The target was the HTH cro/C1-type domain-containing protein from Adhaeribacter.

Target sequence: MNKDFDRTQLLKTALNHSSITIDELANRLGLTPILLYHNLESEEEGDQTVKAVATGLGIPTSYFEGKYYYNERGQLVPSAPK

Starting minibinder: MDELERILEEYGKAKTRRERVKVIVRFERLARKNKSRYSRSELRRVKRKLRRRFDDPIVRRFLRDAVDEMLRLID

Backbone model:
């Protein structure tokens, strides 16, 4: 588990730029919002949960590694290396 | 509030994923039953108090996330 990035905060940011609520996303995954947040941070479930969330939002899995950010126009763009 | 605080503390003390999931289920049942009983200031106080007691970043982030979800639901 890479603890350098706060996956829950990244998810909340992505949700703010989407038409999908946390309730809708969690329900699609068979989870509640709290269990989804728990799974994102878990050693056992975290990477699988990231893949499922990224698919559900239509964004790259690497977004949860800090490789992208939302610009002033709300567009998801690559972050500069480092 | 004592019951909510105790349940969240159990998450921080749990040693296995299975124990933590059971705590989450109990937390969600309590939250649904009692959401009209909690004030924002009480929830924020519980969040600060419990996060000081645990150094594990996974626990600290969960305590933030669980309380923040309660705050979202009472709006």
């Amino acid at each position: 588990m890479n603890k350098d990035f706060d996956r829950t905060q990244l998810l909340k940011t992505a949700l703010n730029h989407s038409s999908i609520t946390i309730d809708e996303l969690a329900n699609r995954l068979g989870l509640t919002p709290i269990l989804l947040y728990h799974n994102l941070e878990s050693e056992e479930e975290g990477d699988q949960t990231v893949k499922a969330v990224a698919t559900g939002l239509g964004i790259p899995t690497s977004y949860f590694e800090g490789k992208y950010y939302y610009n002033e126009r709300g567009q998801l763009v690559p972050s500069a290396p480092k | 509030m004592d019951e909510l605080e105790r349940i969240l503390e159990e998450y921080g003390k749990a040693k296995t994923r299975r124990e933590r999931v059971k705590v989450i289920v109990r937390f969600e049942r309590l939250a649904r039953k009692n959401k009209s009983r909690y004030s924002r200031s009480e929830l924020r106080r519980v969040k600060r108090k419990l996060r000081r007691r645990f150094d594990d970043p996974i626990v600290r982030r969960f305590l933030r996330d669980a309380v923040d979800e309660m705050l979202r639901l009472i709006d």

The structures and binding effects described here all came from prediction, not measurement.

## Candidate 1

We began with V21T+I24L in binder helix 2. V21 only grazed target L35 and H38, while I24 rested against H38. Predicted binding was weaker. L24 reached target I34, L35 and H38, but T21 had no lasting partner, and binder R17 lost its packing against target E45. Threonine's polarity may have suited this spot poorly, or leucine may have shifted the helix.

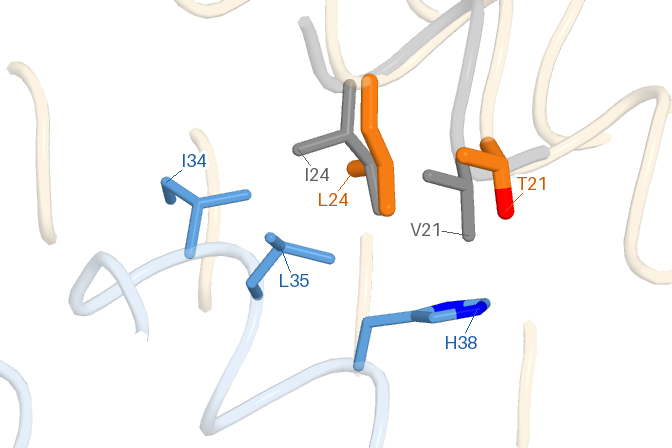
V21T+I24L beside target I34, L35 and H38, with old side chains gray, new ones orange and target residues blue. These views use one predicted model apiece and draw its polar contacts as dashes; the text follows the consensus of the predictions, so the two can differ.

## Candidate 2

Back on the starting design, R64N+E69V changed helix 4. R64 had formed a salt bridge with target D6 and touched Q9; E69 lay against target P33 and I34, near the similarly charged D23. The predicted loss was large, and the binder could not be placed reliably. Losing the bridge may have outweighed any relief from repulsion.

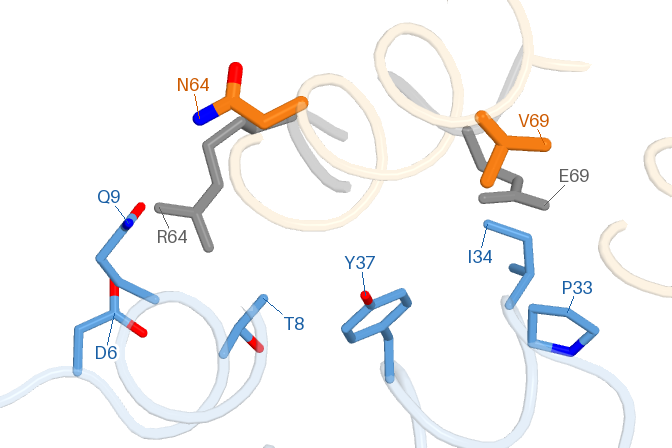
R64N+E69V with target D6, Q9, P33 and I34.

## Candidate 3

R64I+D65K replaced the same arginine along with D65, which hydrogen-bonded to target T8 and leaned on Y37. Predicted binding was far weaker, with no dependable arrangement of the complex. Removing a salt bridge and reversing the neighboring charge probably disrupted this polar patch.

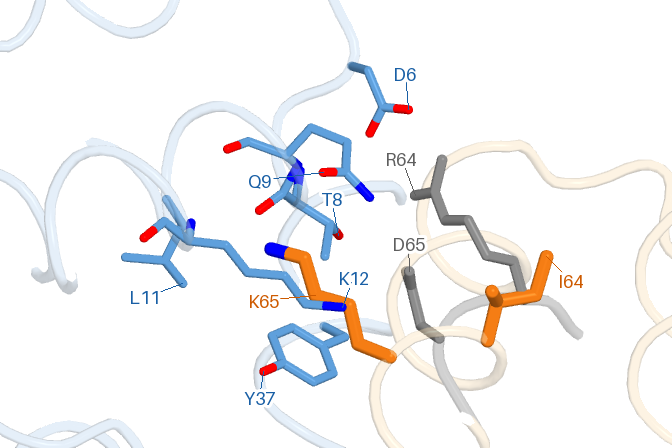
R64I+D65K overlaid on the earlier pose, near target D6, T8, K12 and Y37.

## Candidate 4

R64S+D65E revisited those partners of target D6 and T8. It was predicted to impair binding severely, leaving the new contacts uncertain. Keeping the negative charge at 65 was not enough, perhaps because serine could not replace arginine's reach and charge.

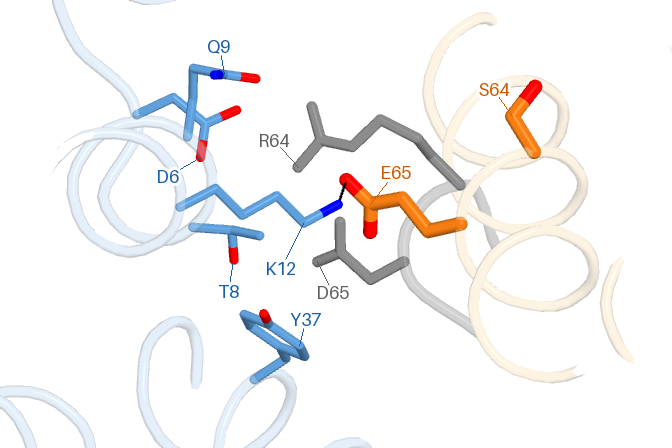
R64S+D65E facing target D6, T8, K12 and Y37.

## Candidate 5

R17K+E28K altered a salt bridge to target E45 and a glutamate that hydrogen-bonded to target T32 and touched I34. A large predicted loss followed, without a trustworthy placement. The charge reversal at 28 seemed the likelier cause, since lysine cannot accept hydrogen bonds as glutamate does.

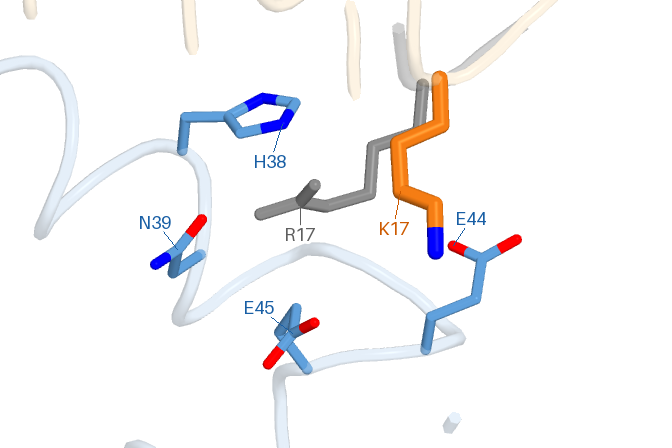
R17K superimposed on the earlier pose, beside target H38, E44 and E45.

## Candidate 6

E28L+D65N exchanged the acids that hydrogen-bonded to target T32 and T8. Predicted binding became much weaker, and the binder's position was unresolved. Either site might need a carboxylate, generally a stronger acceptor than an amide and something leucine cannot mimic.

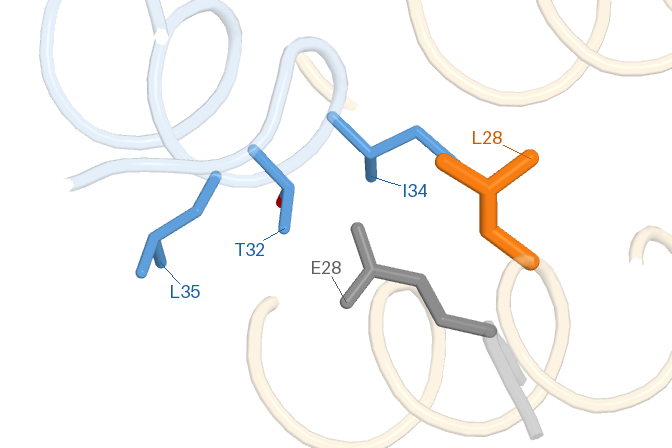
E28L laid over the earlier pose, with target T32, I34 and L35.

## Candidate 7

V25Q+M70L changed residues in helices 2 and 4 that had no consistent contact with the target. The pair was predicted to improve binding and was carried forward in the best design so far. Neither new residue engaged the target steadily, so their contacts did not explain the gain. Glutamine favors helices more than valine does, making an effect on the binder's fold one possibility.

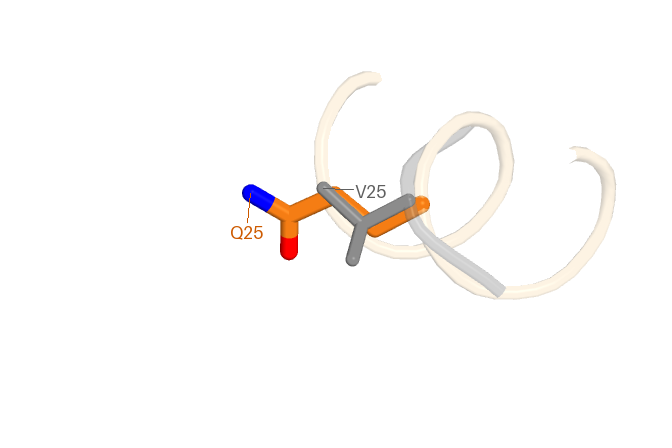
V25Q, with no target residue near enough to show.

## Candidate 8

Next came R61K+D65Y. In the updated design, R61 hydrogen-bonded to the backbone of target K3, touched D6 and paired with E41; binder D65 now also bridged to target K12. Predicted binding was far weaker. K61 kept only target E41, while Y65 lay against target T8 and Y37 without the hydrogen bond or bridge. Binder I58 and R64 also lost their packing against target E41 and Q9, respectively. Aromatic bulk apparently could not compensate for the missing polar bonds.

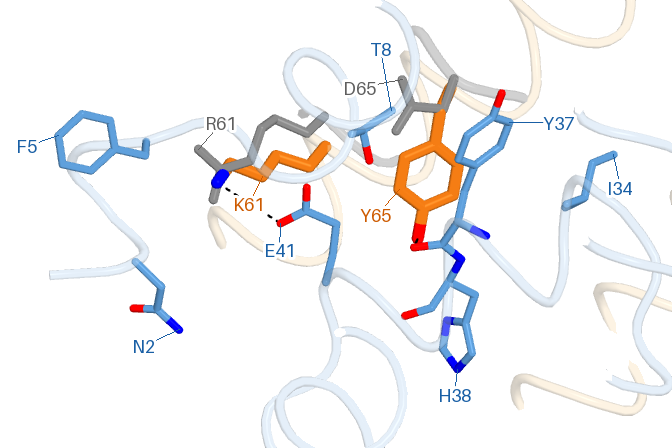
R61K+D65Y among target T8, Y37 and E41.

## Candidate 9

In Y11N+R72Y, the original tyrosine had packed against and hydrogen-bonded to target H38, while the arginine touched target I22 and paired with D23. The result was a large predicted loss and an uncertain complex. Asparagine may have been too short, and tyrosine offered no charge for the bridge.

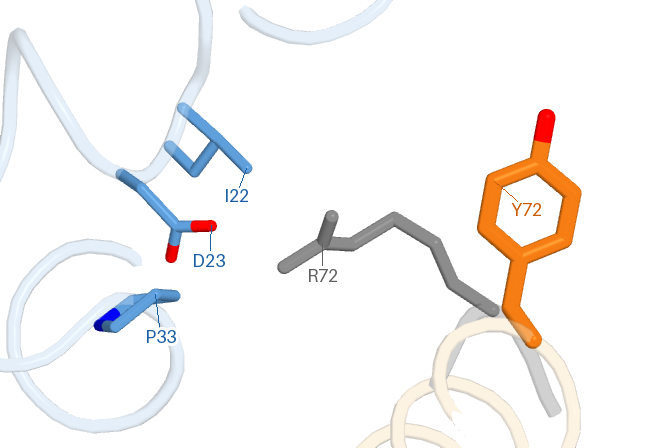
R72Y near target I22, D23 and P33.

## Candidate 10

F62W+D68I replaced a ring nestled against target I34 and H38 and an aspartate that just brushed target K12. Predicted binding weakened sharply, and no reliable placement emerged. Tryptophan might have crowded the interface, though its effect could not be separated from isoleucine's.

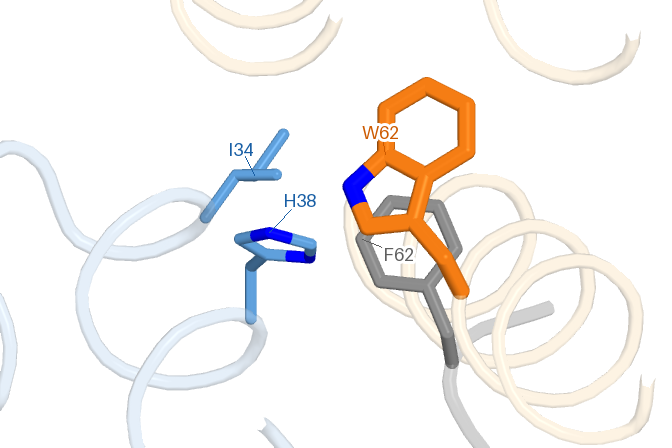
F62W beside target I34 and H38.

## Candidate 11

I24Y+D65F involved I24, which sat against target I34 and H38, and D65, the partner of target T8, K12 and Y37. It was predicted to impair binding greatly. The new contacts were unclear, but both rings added bulk, and phenylalanine could not supply aspartate's polar bonds, either a plausible cause.

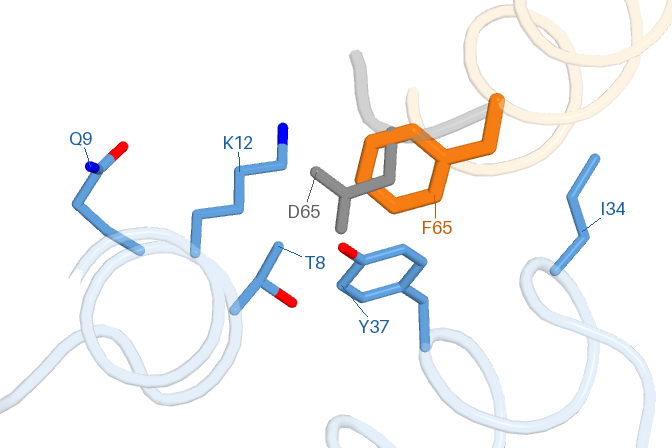
D65F with target T8, K12 and Y37.

## Candidate 12

R17M+E28K returned to the residues bonded to target E45 and T32. Predicted binding was much weaker, with no settled pose. E28K had now fared poorly alongside two different substitutions at 17, which strengthened suspicion of it without isolating it.

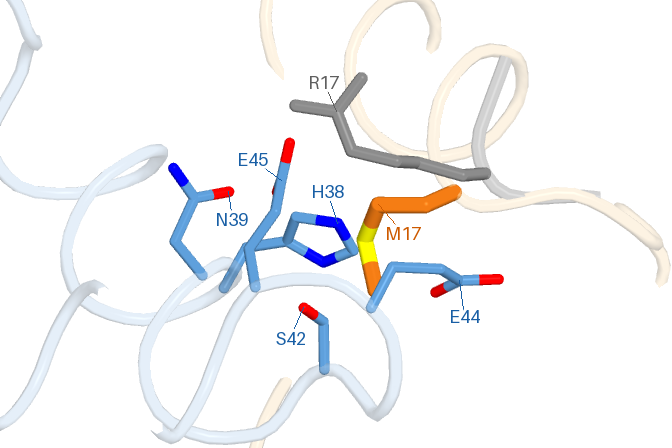
R17M overlaid on the earlier pose, near target H38, E44 and E45.

## Candidate 13

R17N+R64N swapped the arginines that bridged to target E45 and D6. The predicted loss was large. N17 hydrogen-bonded to target H38 and touched E44, and binder V21 met target L35, but N64 had no steady partner. Binder I58, R61 and F62 lost packing against target E41, D6 and H38, respectively. This suggested that the damage lay mainly along helix 4.

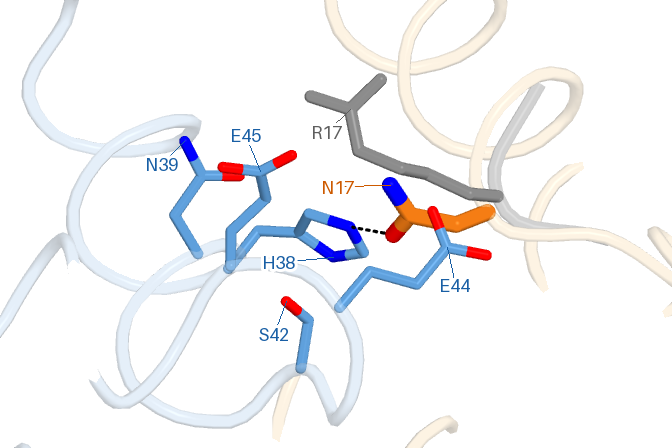
R17N facing target H38, E44 and E45.

## Candidate 14

E28I+E69D changed the glutamate bonded to target T32 and the one resting on target P33 and I34. Predicted binding fell steeply, and the complex was poorly defined. Isoleucine's side chain cannot hydrogen-bond, and aspartate offers less packing surface; either could have mattered.

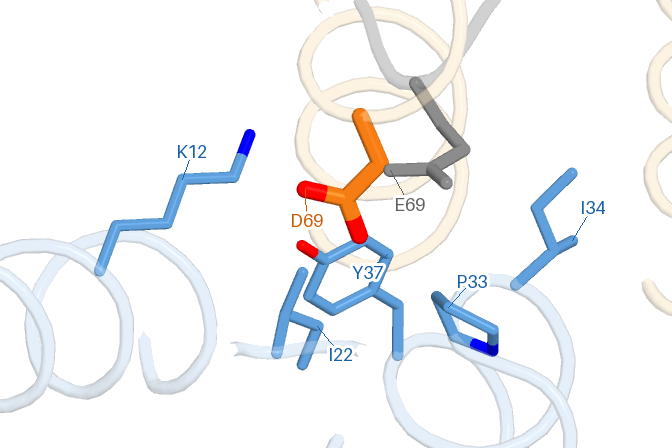
E69D superimposed on the earlier pose, with target P33, I34 and Y37.

## Candidate 15

R17M+D65E altered the partner of target E45 and the aspartate held by target T8, K12 and Y37. Predicted binding was far weaker. M17 lay against target H38, while E65 retained the packing and salt bridge but lost the hydrogen bond to target T8. Binder I58 and R64 no longer packed against target E41 and Q9. Glutamate's extra carbon may have displaced helix 4.

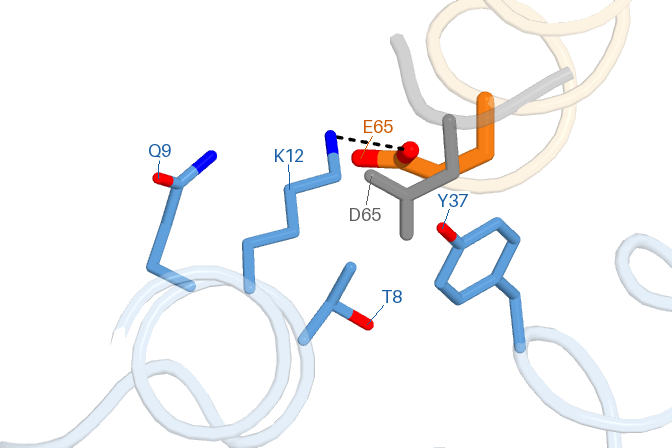
D65E among target T8, Q9, K12 and Y37.

## Candidate 16

I24M+R61K replaced the isoleucine against target I34 and H38 and the arginine spanning target K3, D6 and E41. It brought a large predicted loss, with no credible placement. Shape may have mattered: methionine is more flexible than isoleucine, and lysine lacks arginine's broad hydrogen-bonding head.

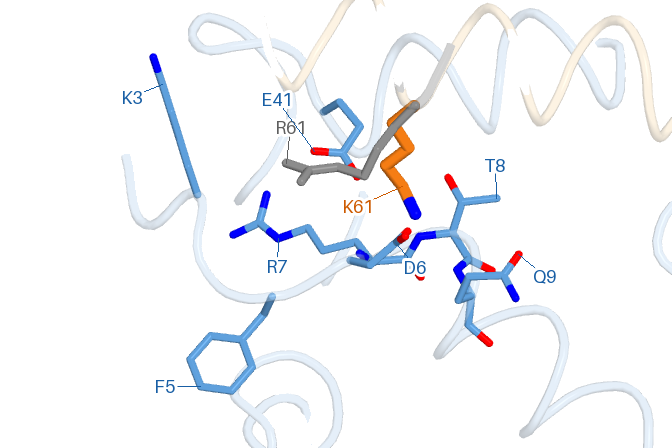
R61K laid over the earlier pose, near target K3, D6 and E41.

## Candidate 17

R17H+V59T changed the arginine paired with target E45 and a helix 4 valine without lasting target contact. Predicted binding was stronger, and both substitutions were kept. H17 gave up the bridge, hydrogen-bonded to target H38 and touched E44. Binder V21 gained packing against target L35, while T59 found no steady partner. N17 had made the same contacts as H17, so retaining R64 may have made the difference, although histidine itself or T59 could also have contributed.

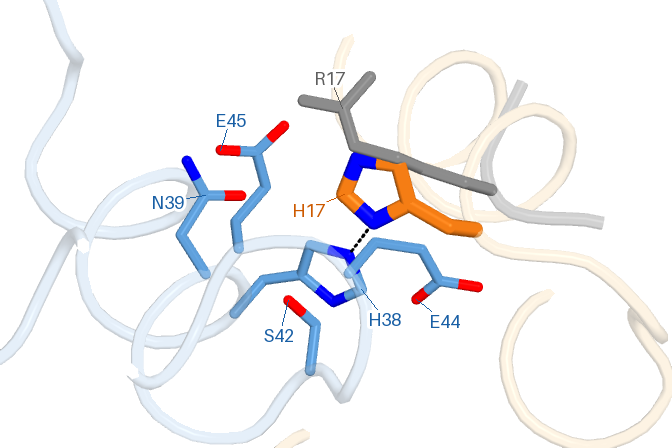
R17H beside target H38, E44 and E45.

## What the predictions favored

The best design overall carried R17H+V25Q+V59T+M70L. Its modelled interface was confident, and its predicted binding was far stronger than at the start.

Final sequence: MDELERILEEYGKAKTHRERVKVIQRFERLARKNKSRYSRSELRRVKRKLRRRFDDPITRRFLRDAVDELLRLID

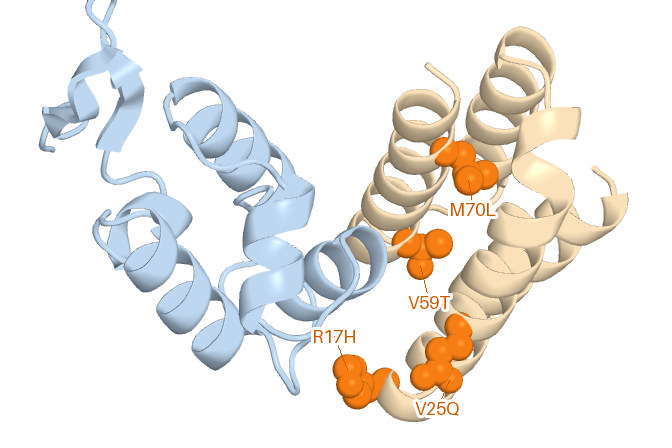
The final complex, with the target pale blue, the binder pale orange and the substituted side chains as orange spheres.

The predictions favored a binder that covered target I34, L35 and H38 with hydrophobic side chains, here V21, I24, F27 and F62, helped by packing from R20. Hydrogen bonds bordered that patch, with binder Y11 and H17 engaging target H38, and binder E28 engaging target T32.

Along helix 4, they favored arginines at 61, 64 and 72 facing target D6, E41 and D23, and a short acid at 65 that could bond to both target T8 and K12. The bridge to target E45 was dispensable, and binder E69 was tolerated near target D23 despite their shared charge.

Every candidate that replaced binder E28, R61, R64 or D65 suffered a large predicted loss, even when charge was preserved, as did those with bulkier rings at 24 or 62. Because substitutions always came in pairs, no single one could be given the blame or credit. On balance, the predictions favored keeping that polar network, avoiding extra bulk at its hydrophobic center, and varying positions at the edge of the interface or away from it.